The starting design is a 77-residue helical minibinder that lays its second and third helices against a MaoC family dehydratase from an unclassified Sphingobium.

Target sequence: MAGNDIVYFEDIAIGDRFDFGPLTLSREESIAFAAEFDPQPFHLTDEAAAQTHFGAIAASGWHTTALFMKMFVAAMQKEPGRQAASLGAIGVDELRWLRPVRPGDTLRGTNEVIEKTASKTRPEMGIVRNKVTIYNQDHKPVLTMIPIAMWRTRPV

Starting binder: SPVTLEEMREYYDRLLDFAEENDSPKLALGAFFFFFYLYYMAKENGMTKEEGEAAFEEMLELMKAYAEEEEAEEEES

Binder helix 2 presents a largely aromatic face to target W62, A66, M69 and their neighbours. Helix 3 crosses target I90 and reaches the target loop from S119 to R122, while helix 1 contributes a salt bridge from R9 to target E36. All structures and binding outcomes here are predictions, with no measured affinities behind them. Each trial mutates the best design so far, called the parent, and is compared with it.

## Trial 1: G30S and F32P

What happens when helix 2 takes G30S and F32P? The predicted effect is strongly negative, and the binder cannot be placed reliably. G30 sits close to target I90, G91 and V92, and F32 rests on target W62, T65 and A66. Proline probably disrupts the helix, and serine may crowd the interface.

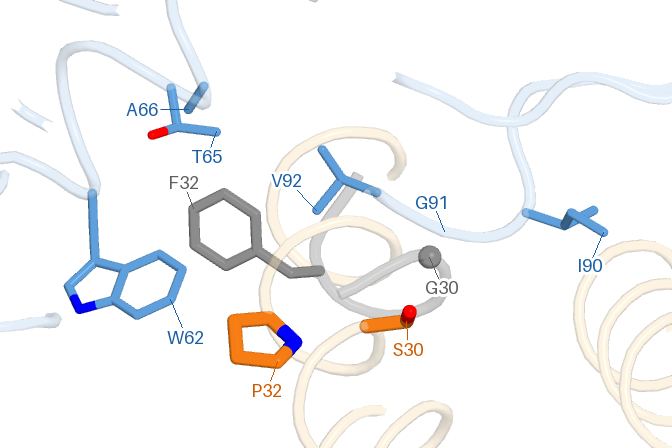
G30S and F32P beside target W62, T65 and V92, with old side chains gray, new ones orange and target residues blue. These views use one predicted model apiece and draw its polar contacts as dashes; the text counts only contacts that most of the models share.

## Trial 2: Y66Q and E73P

How does helix 3 respond to Y66Q and E73P? The pair has a large negative predicted effect. Y66 covers target I90, I127 and I148, whereas glutamine reaches only I90. Position 73 grazes target K120 either way, but binder E76 loses its salt bridge to that lysine, perhaps because proline distorts the helix.

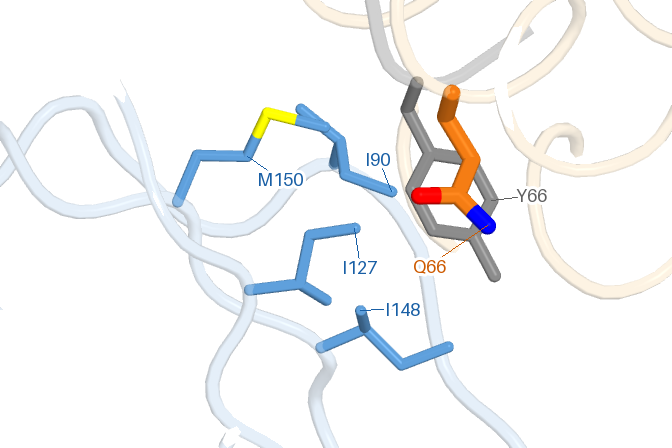
Y66Q beside target I90, I127 and I148.

## Trial 3: K26N and M63F

What about K26N in helix 2 with M63F in helix 3? The prediction is strongly negative. K26 makes a backbone hydrogen bond with target V92 and a salt bridge with target D93; asparagine offers just a hydrogen bond to D93. F63 still meets target I90, but binder L27 and M59 lose it, suggesting that the ring crowds them out.

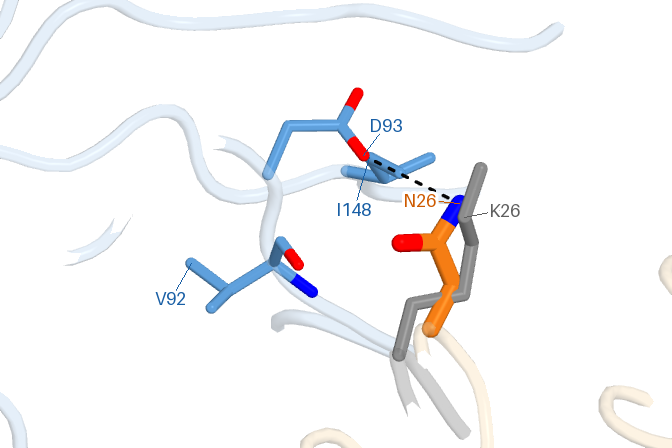
K26N beside target V92 and D93.

## Trial 4: L27V and Y66Q

What follows from pairing L27V with Y66Q? The predicted effect is strongly negative, with no dependable model of the complex. Both original residues lean on target I90, so shrinking them together may remove too much nonpolar cover.

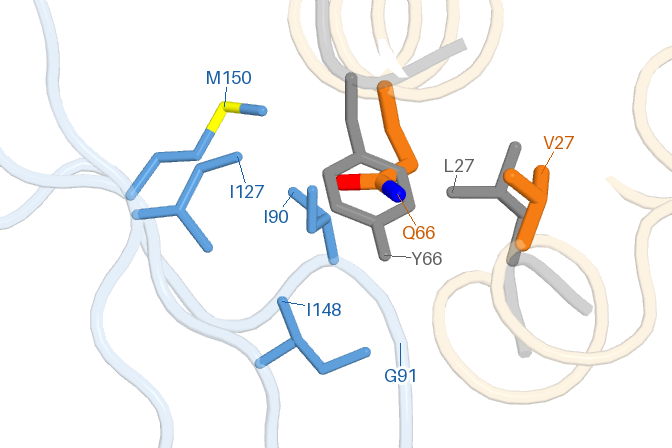
L27V and Y66Q around target I90, I127 and I148.

## Trial 5: N45Y and L62D

How do N45Y in helix 2 and L62D in helix 3 fare? Their predicted effect is positive, and this design becomes the parent. Y45 lies against target Q77 in place of a hydrogen bond. D62 gives up leucine's contacts with target L87 and M125 but forms a salt bridge with target R152, while binder F34, Y37 and M59 take up L87. The charge pair is a plausible cause, though neither mutation is tested alone.

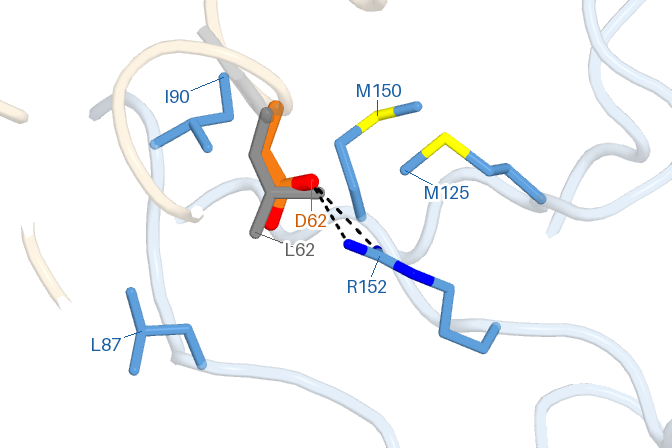
L62D among target L87, M150 and R152.

## Trial 6: F33I

What does F33I do in the middle of helix 2? The predicted effect is about neutral, so the parent stays. The binder's phenylalanine presses into target T65, F68, M69, V92 and M145, a patch that isoleucine only skims. The ring therefore seems dispensable, despite its broad contact.

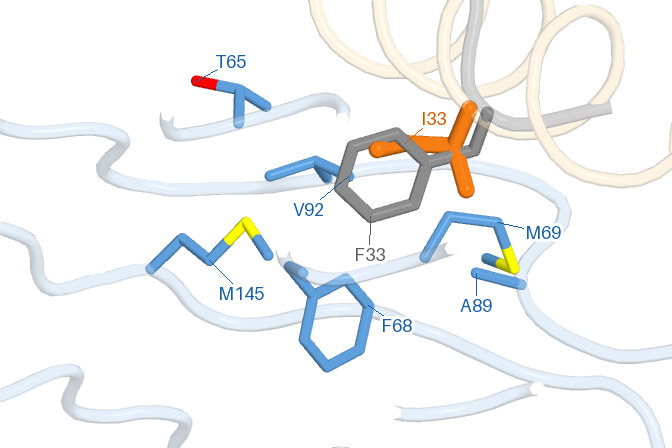
F33I facing target F68, M69 and V92.

## Trial 7: F32Y and F36Y

What if F32Y and F36Y add a hydroxyl to each ring? The predicted effect is negative, and large. Y32 hydrogen-bonds to the backbone of target W62 and loses target A66, while Y36 keeps target F33, A66 and M69. These small shifts hardly explain the result, although burying polar hydroxyls may be costly.

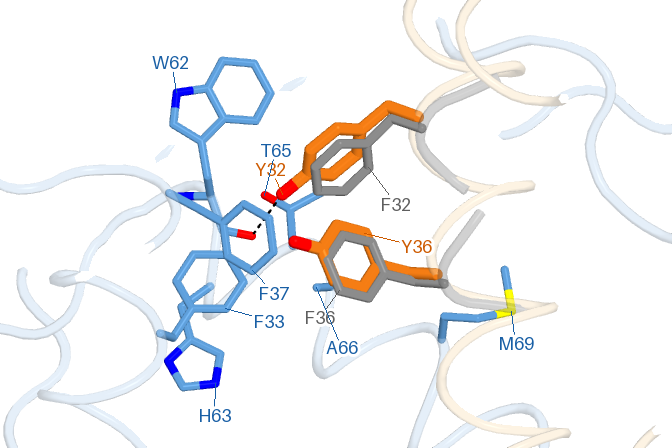
F32Y and F36Y against target F33, W62, A66 and M69.

## Trial 8: F33M

How does F33M compare with the parent? It has a positive predicted effect and is carried forward. Methionine keeps target F68 and M69 but lets go of target T65, V92 and M145. A flexible, unbranched chain may settle here more comfortably than rigid phenylalanine or branched isoleucine.

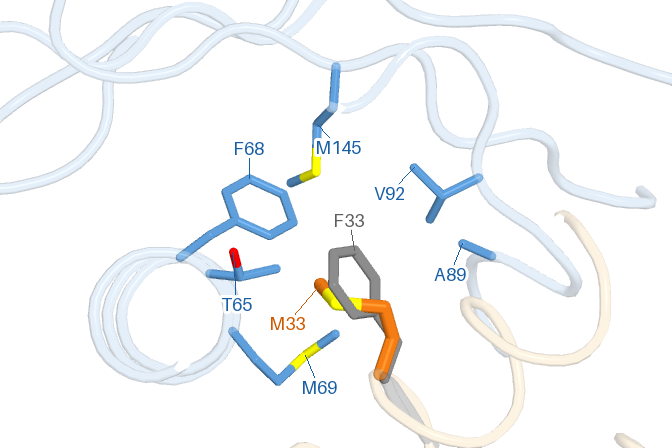
F33M facing target F68, M69 and M145.

## Trial 9: F32Q and D62T

Where do F32Q and D62T take the design? The prediction turns sharply negative. Q32 keeps target W62 but loses target T65 and A66. T62 touches target I90 and M150 but has no charge to pair with target R152. Either loss could be responsible.

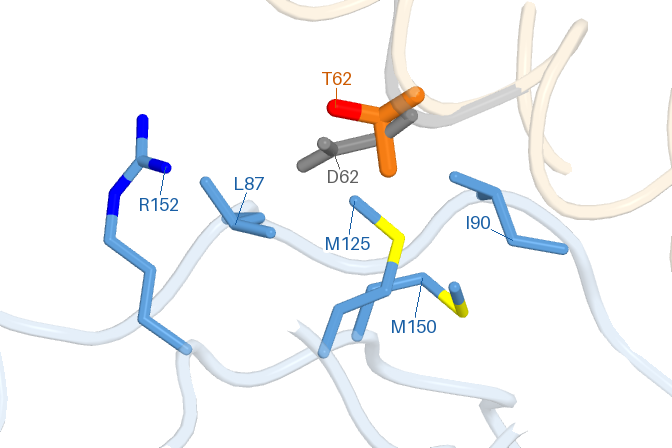
D62T near target I90, M150 and R152.

## Trial 10: L27V and Y66P

What comes of L27V together with Y66P? A strongly negative effect is predicted. The shorter V27 only brushes target I90, and P66 loses tyrosine's reach to target I127, I148 and M150. Proline may also bend helix 3, which would fit the lost salt bridge between binder E76 and target K120.

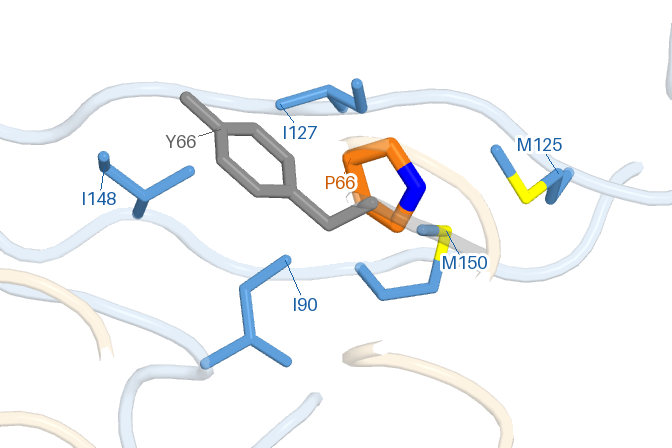
Y66P near target I90, I127, I148 and M150.

## Trial 11: M41Q and E68M

What do M41Q in helix 2 and E68M in helix 3 change? The predicted effect is roughly nil, and neither is kept. Q41 stays against target V73 and adds a hydrogen bond to target Q77, while M68 forfeits the salt bridge to target R122. The two may cancel, or both may matter little.

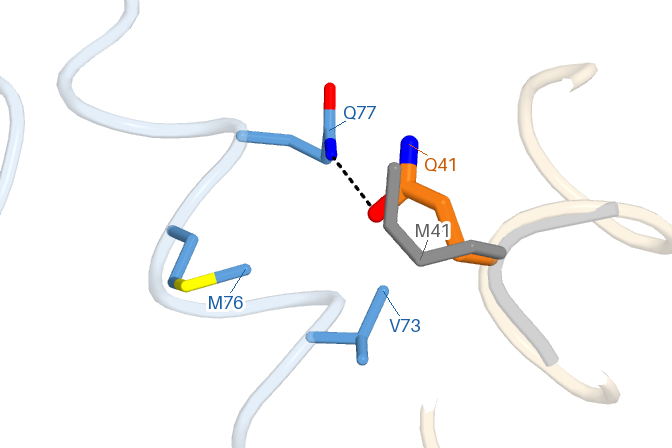
M41Q beside target V73 and Q77.

## Trial 12: K26M and F34I

How does helix 2 take K26M and F34I? The predicted effect is negative. M26 retains the backbone bond to target V92 and settles against target G91 and I148, but the salt bridge to target D93 disappears. Position 34 shifts from target L87 to I90, and binder M59 loses target A89 and I90. The new nonpolar contacts apparently do not repay the losses.

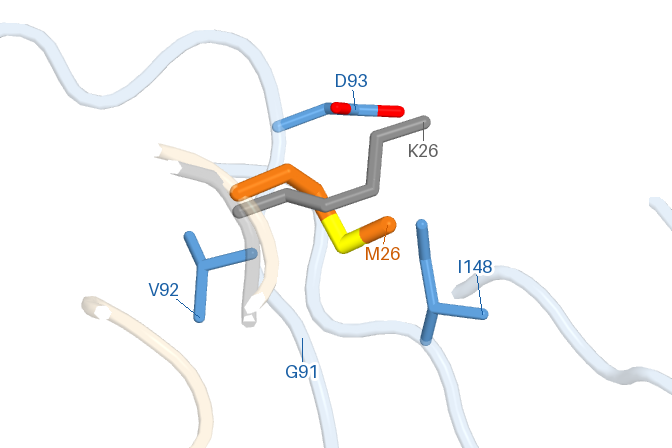
K26M beside target V92, D93 and I148.

## Trial 13: M41S and D62V

And M41S with D62V? This pair comes out negative in the prediction. Serine scarcely reaches target V73, on which methionine rests. V62 gains target L87, I90 and M125, much like the original leucine, but sacrifices the bridge to target R152. Charge may count for more than nonpolar contact here, though M41S could also be at fault.

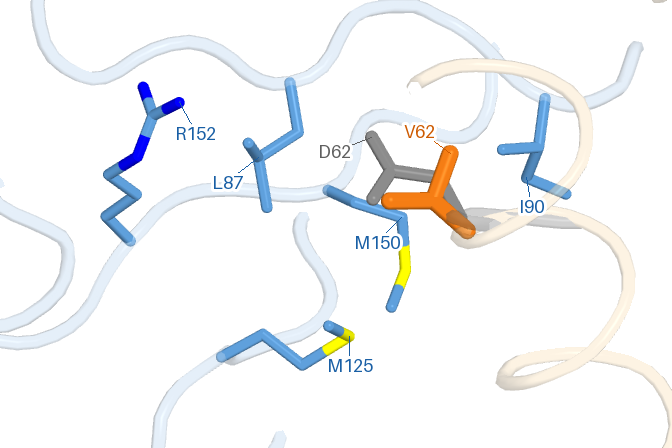
D62V among target L87, I90, M125 and R152.

## Trial 14: E44W

What difference does E44W make near the end of helix 2? Hardly any is predicted, and the parent is retained. Glutamate just grazes target K70, whereas tryptophan lies across target K70 and V73. Binder Y37 loses V73, however, so the ring may merely replace an existing contact.

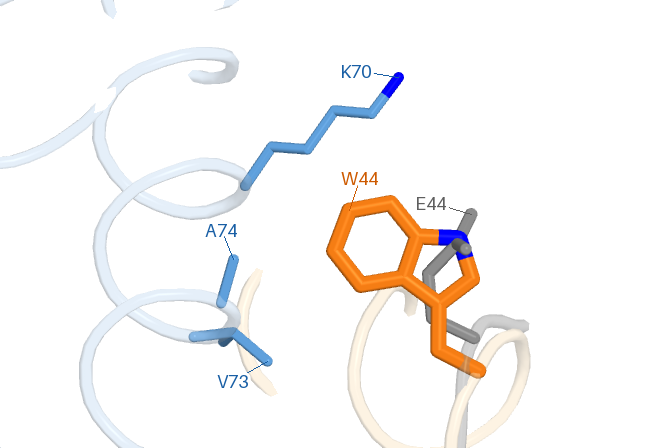
E44W beside target K70 and V73.

## Trial 15: Y40G

What is the result of Y40G in helix 2? Its predicted effect is strongly negative. Tyrosine spans target A66, M69 and K70, while glycine makes no lasting contact. Binder F36 also loses target M69, and binder Y37 loses target L87. The ring probably supports this whole cluster, and glycine may loosen the helix too.

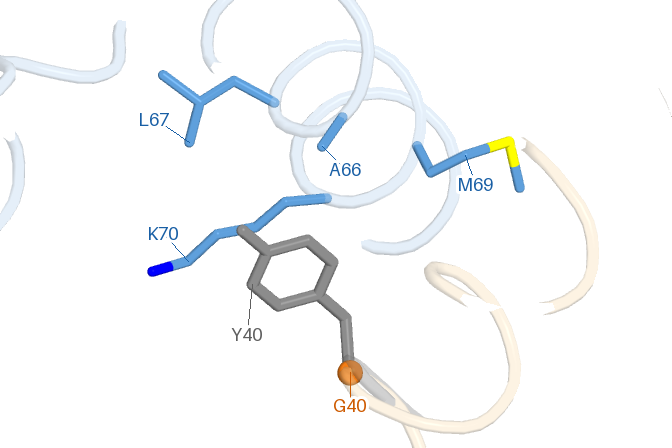
Y40G opposite target A66, M69 and K70.

## Trial 16: Y40L and M59R

How do Y40L and the helix 3 mutation M59R work out? Together they have a large negative predicted effect. L40 keeps target A66 but misses M69 and K70. R59 hydrogen-bonds to the backbone of target L87 and A89, bringing a charge where methionine makes nonpolar contact. Both the smaller side chain at 40 and that charge could hurt.

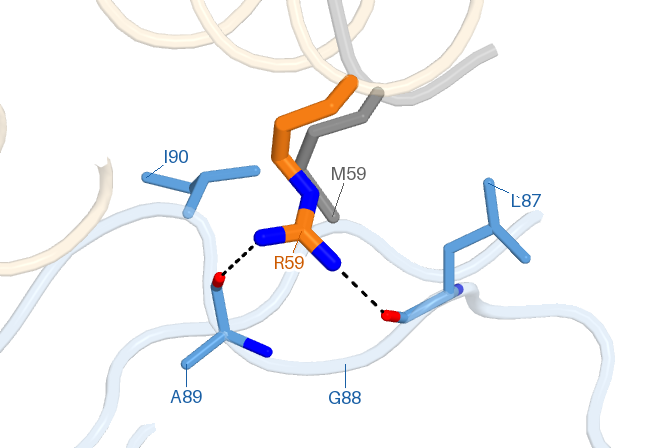
M59R beside target L87, A89 and I90.

## Trial 17: K26M and F32H

What if K26M comes with F32H? The prediction is strongly negative. M26 again trades the salt bridge with target D93 for nonpolar contacts. H32, like glutamine earlier, holds target W62 but loses T65 and A66, suggesting that this patch prefers a fully nonpolar ring.

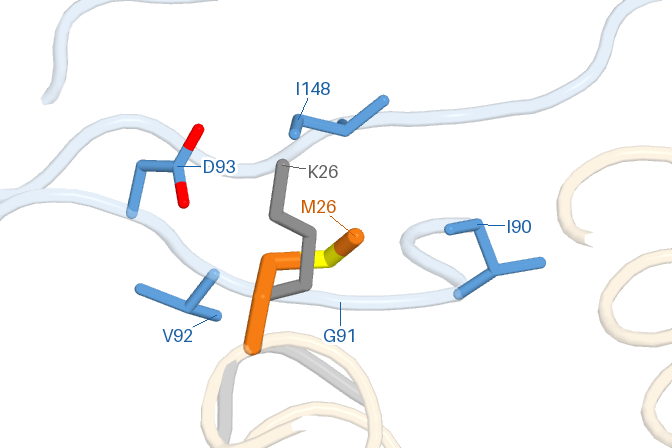
K26M near target I90, V92, D93 and I148.

## Trial 18: D17S and E69D

What do D17S in helix 1 and E69D in helix 3 bring? The predicted effect is positive, and both pass into the parent. Position 17 has no persistent target contact before or after. D69 preserves glutamate's hydrogen bonds to target S119, T121 and the K120 backbone, and adds one to the T121 backbone. The shorter acid may fit this loop better, but D17S could contribute indirectly.

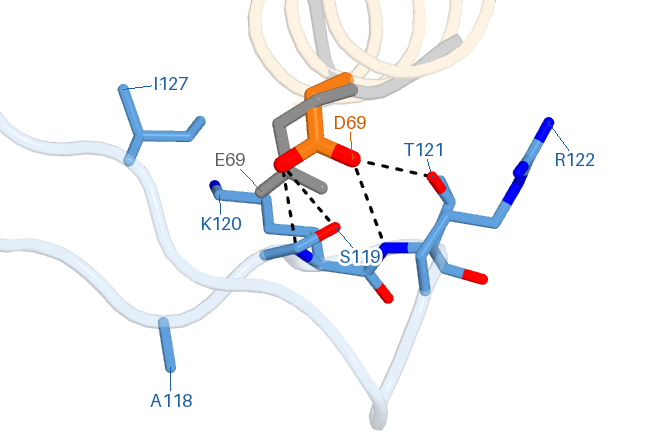
E69D beside target S119, K120 and T121.

## Trial 19: L29P and G30L

How does helix 2 respond to L29P and G30L? The predicted effect is strongly negative, leaving no trustworthy placement of the binder. In the parent, L29 nestles against target W62, V92 and L95, and G30 lies close to the target strand from A89 to V92. Proline likely disturbs the helix, and leucine may not fit in glycine's space.

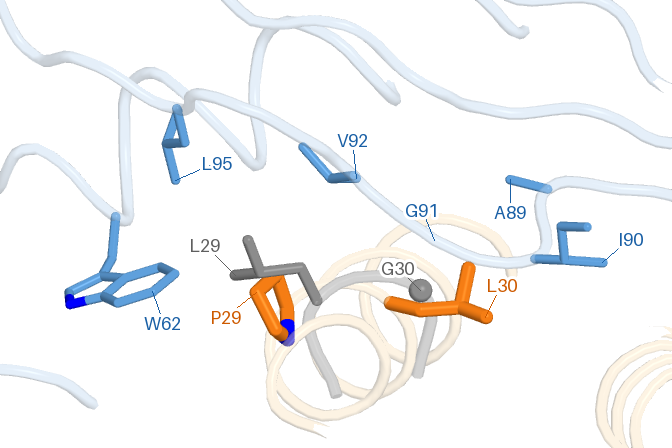
L29P and G30L near target W62, I90, V92 and L95.

## The resulting design

The best design comes from trial 18 and carries D17S, F33M, N45Y, L62D and E69D. Relative to the start, their combined predicted effect is strongly positive, and the interface is modelled with confidence.

Final binder: SPVTLEEMREYYDRLLSFAEENDSPKLALGAFMFFFYLYYMAKEYGMTKEEGEAAFEEMLEDMKAYAEDEEAEEEES

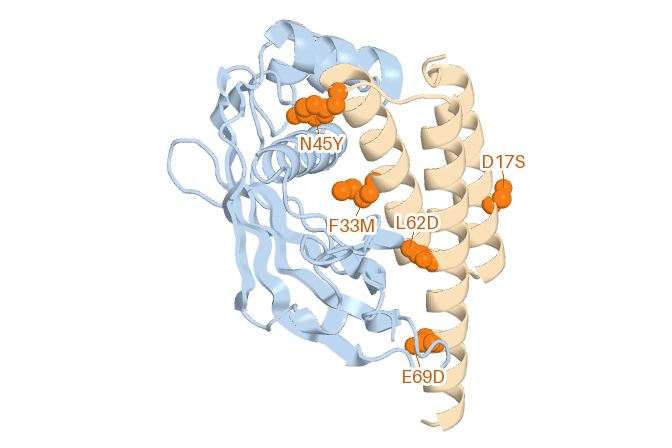
The final complex, with the target pale blue, the binder pale orange and side chains that differ from the start as orange spheres.

## What this target wants

On binder helix 2, the predictions favor a largely nonpolar face: leucine at 29, phenylalanine at 32 and 36, flexible methionine at 33 against target F68 and M69, and tyrosine at 40 across target A66, M69 and K70. Around target I90, they favor keeping binder L27, M59 and Y66.

Polar side chains are favored where they have specific partners: binder K26 with target D93, binder D62 with target R152, and binder D69 with the target loop from S119 to T121. Of all these preferences, only those at 33 and 40 rest on single mutations; the rest are inferred from pairs.

The predictions argue against prolines in the interface helices, polar replacements at binder 32 and 36, smaller side chains at 40 and 66, and trading the salt bridges at 26 and 62 for nonpolar contact. Binder G30 is probably best left small, although its replacements are only seen alongside a proline.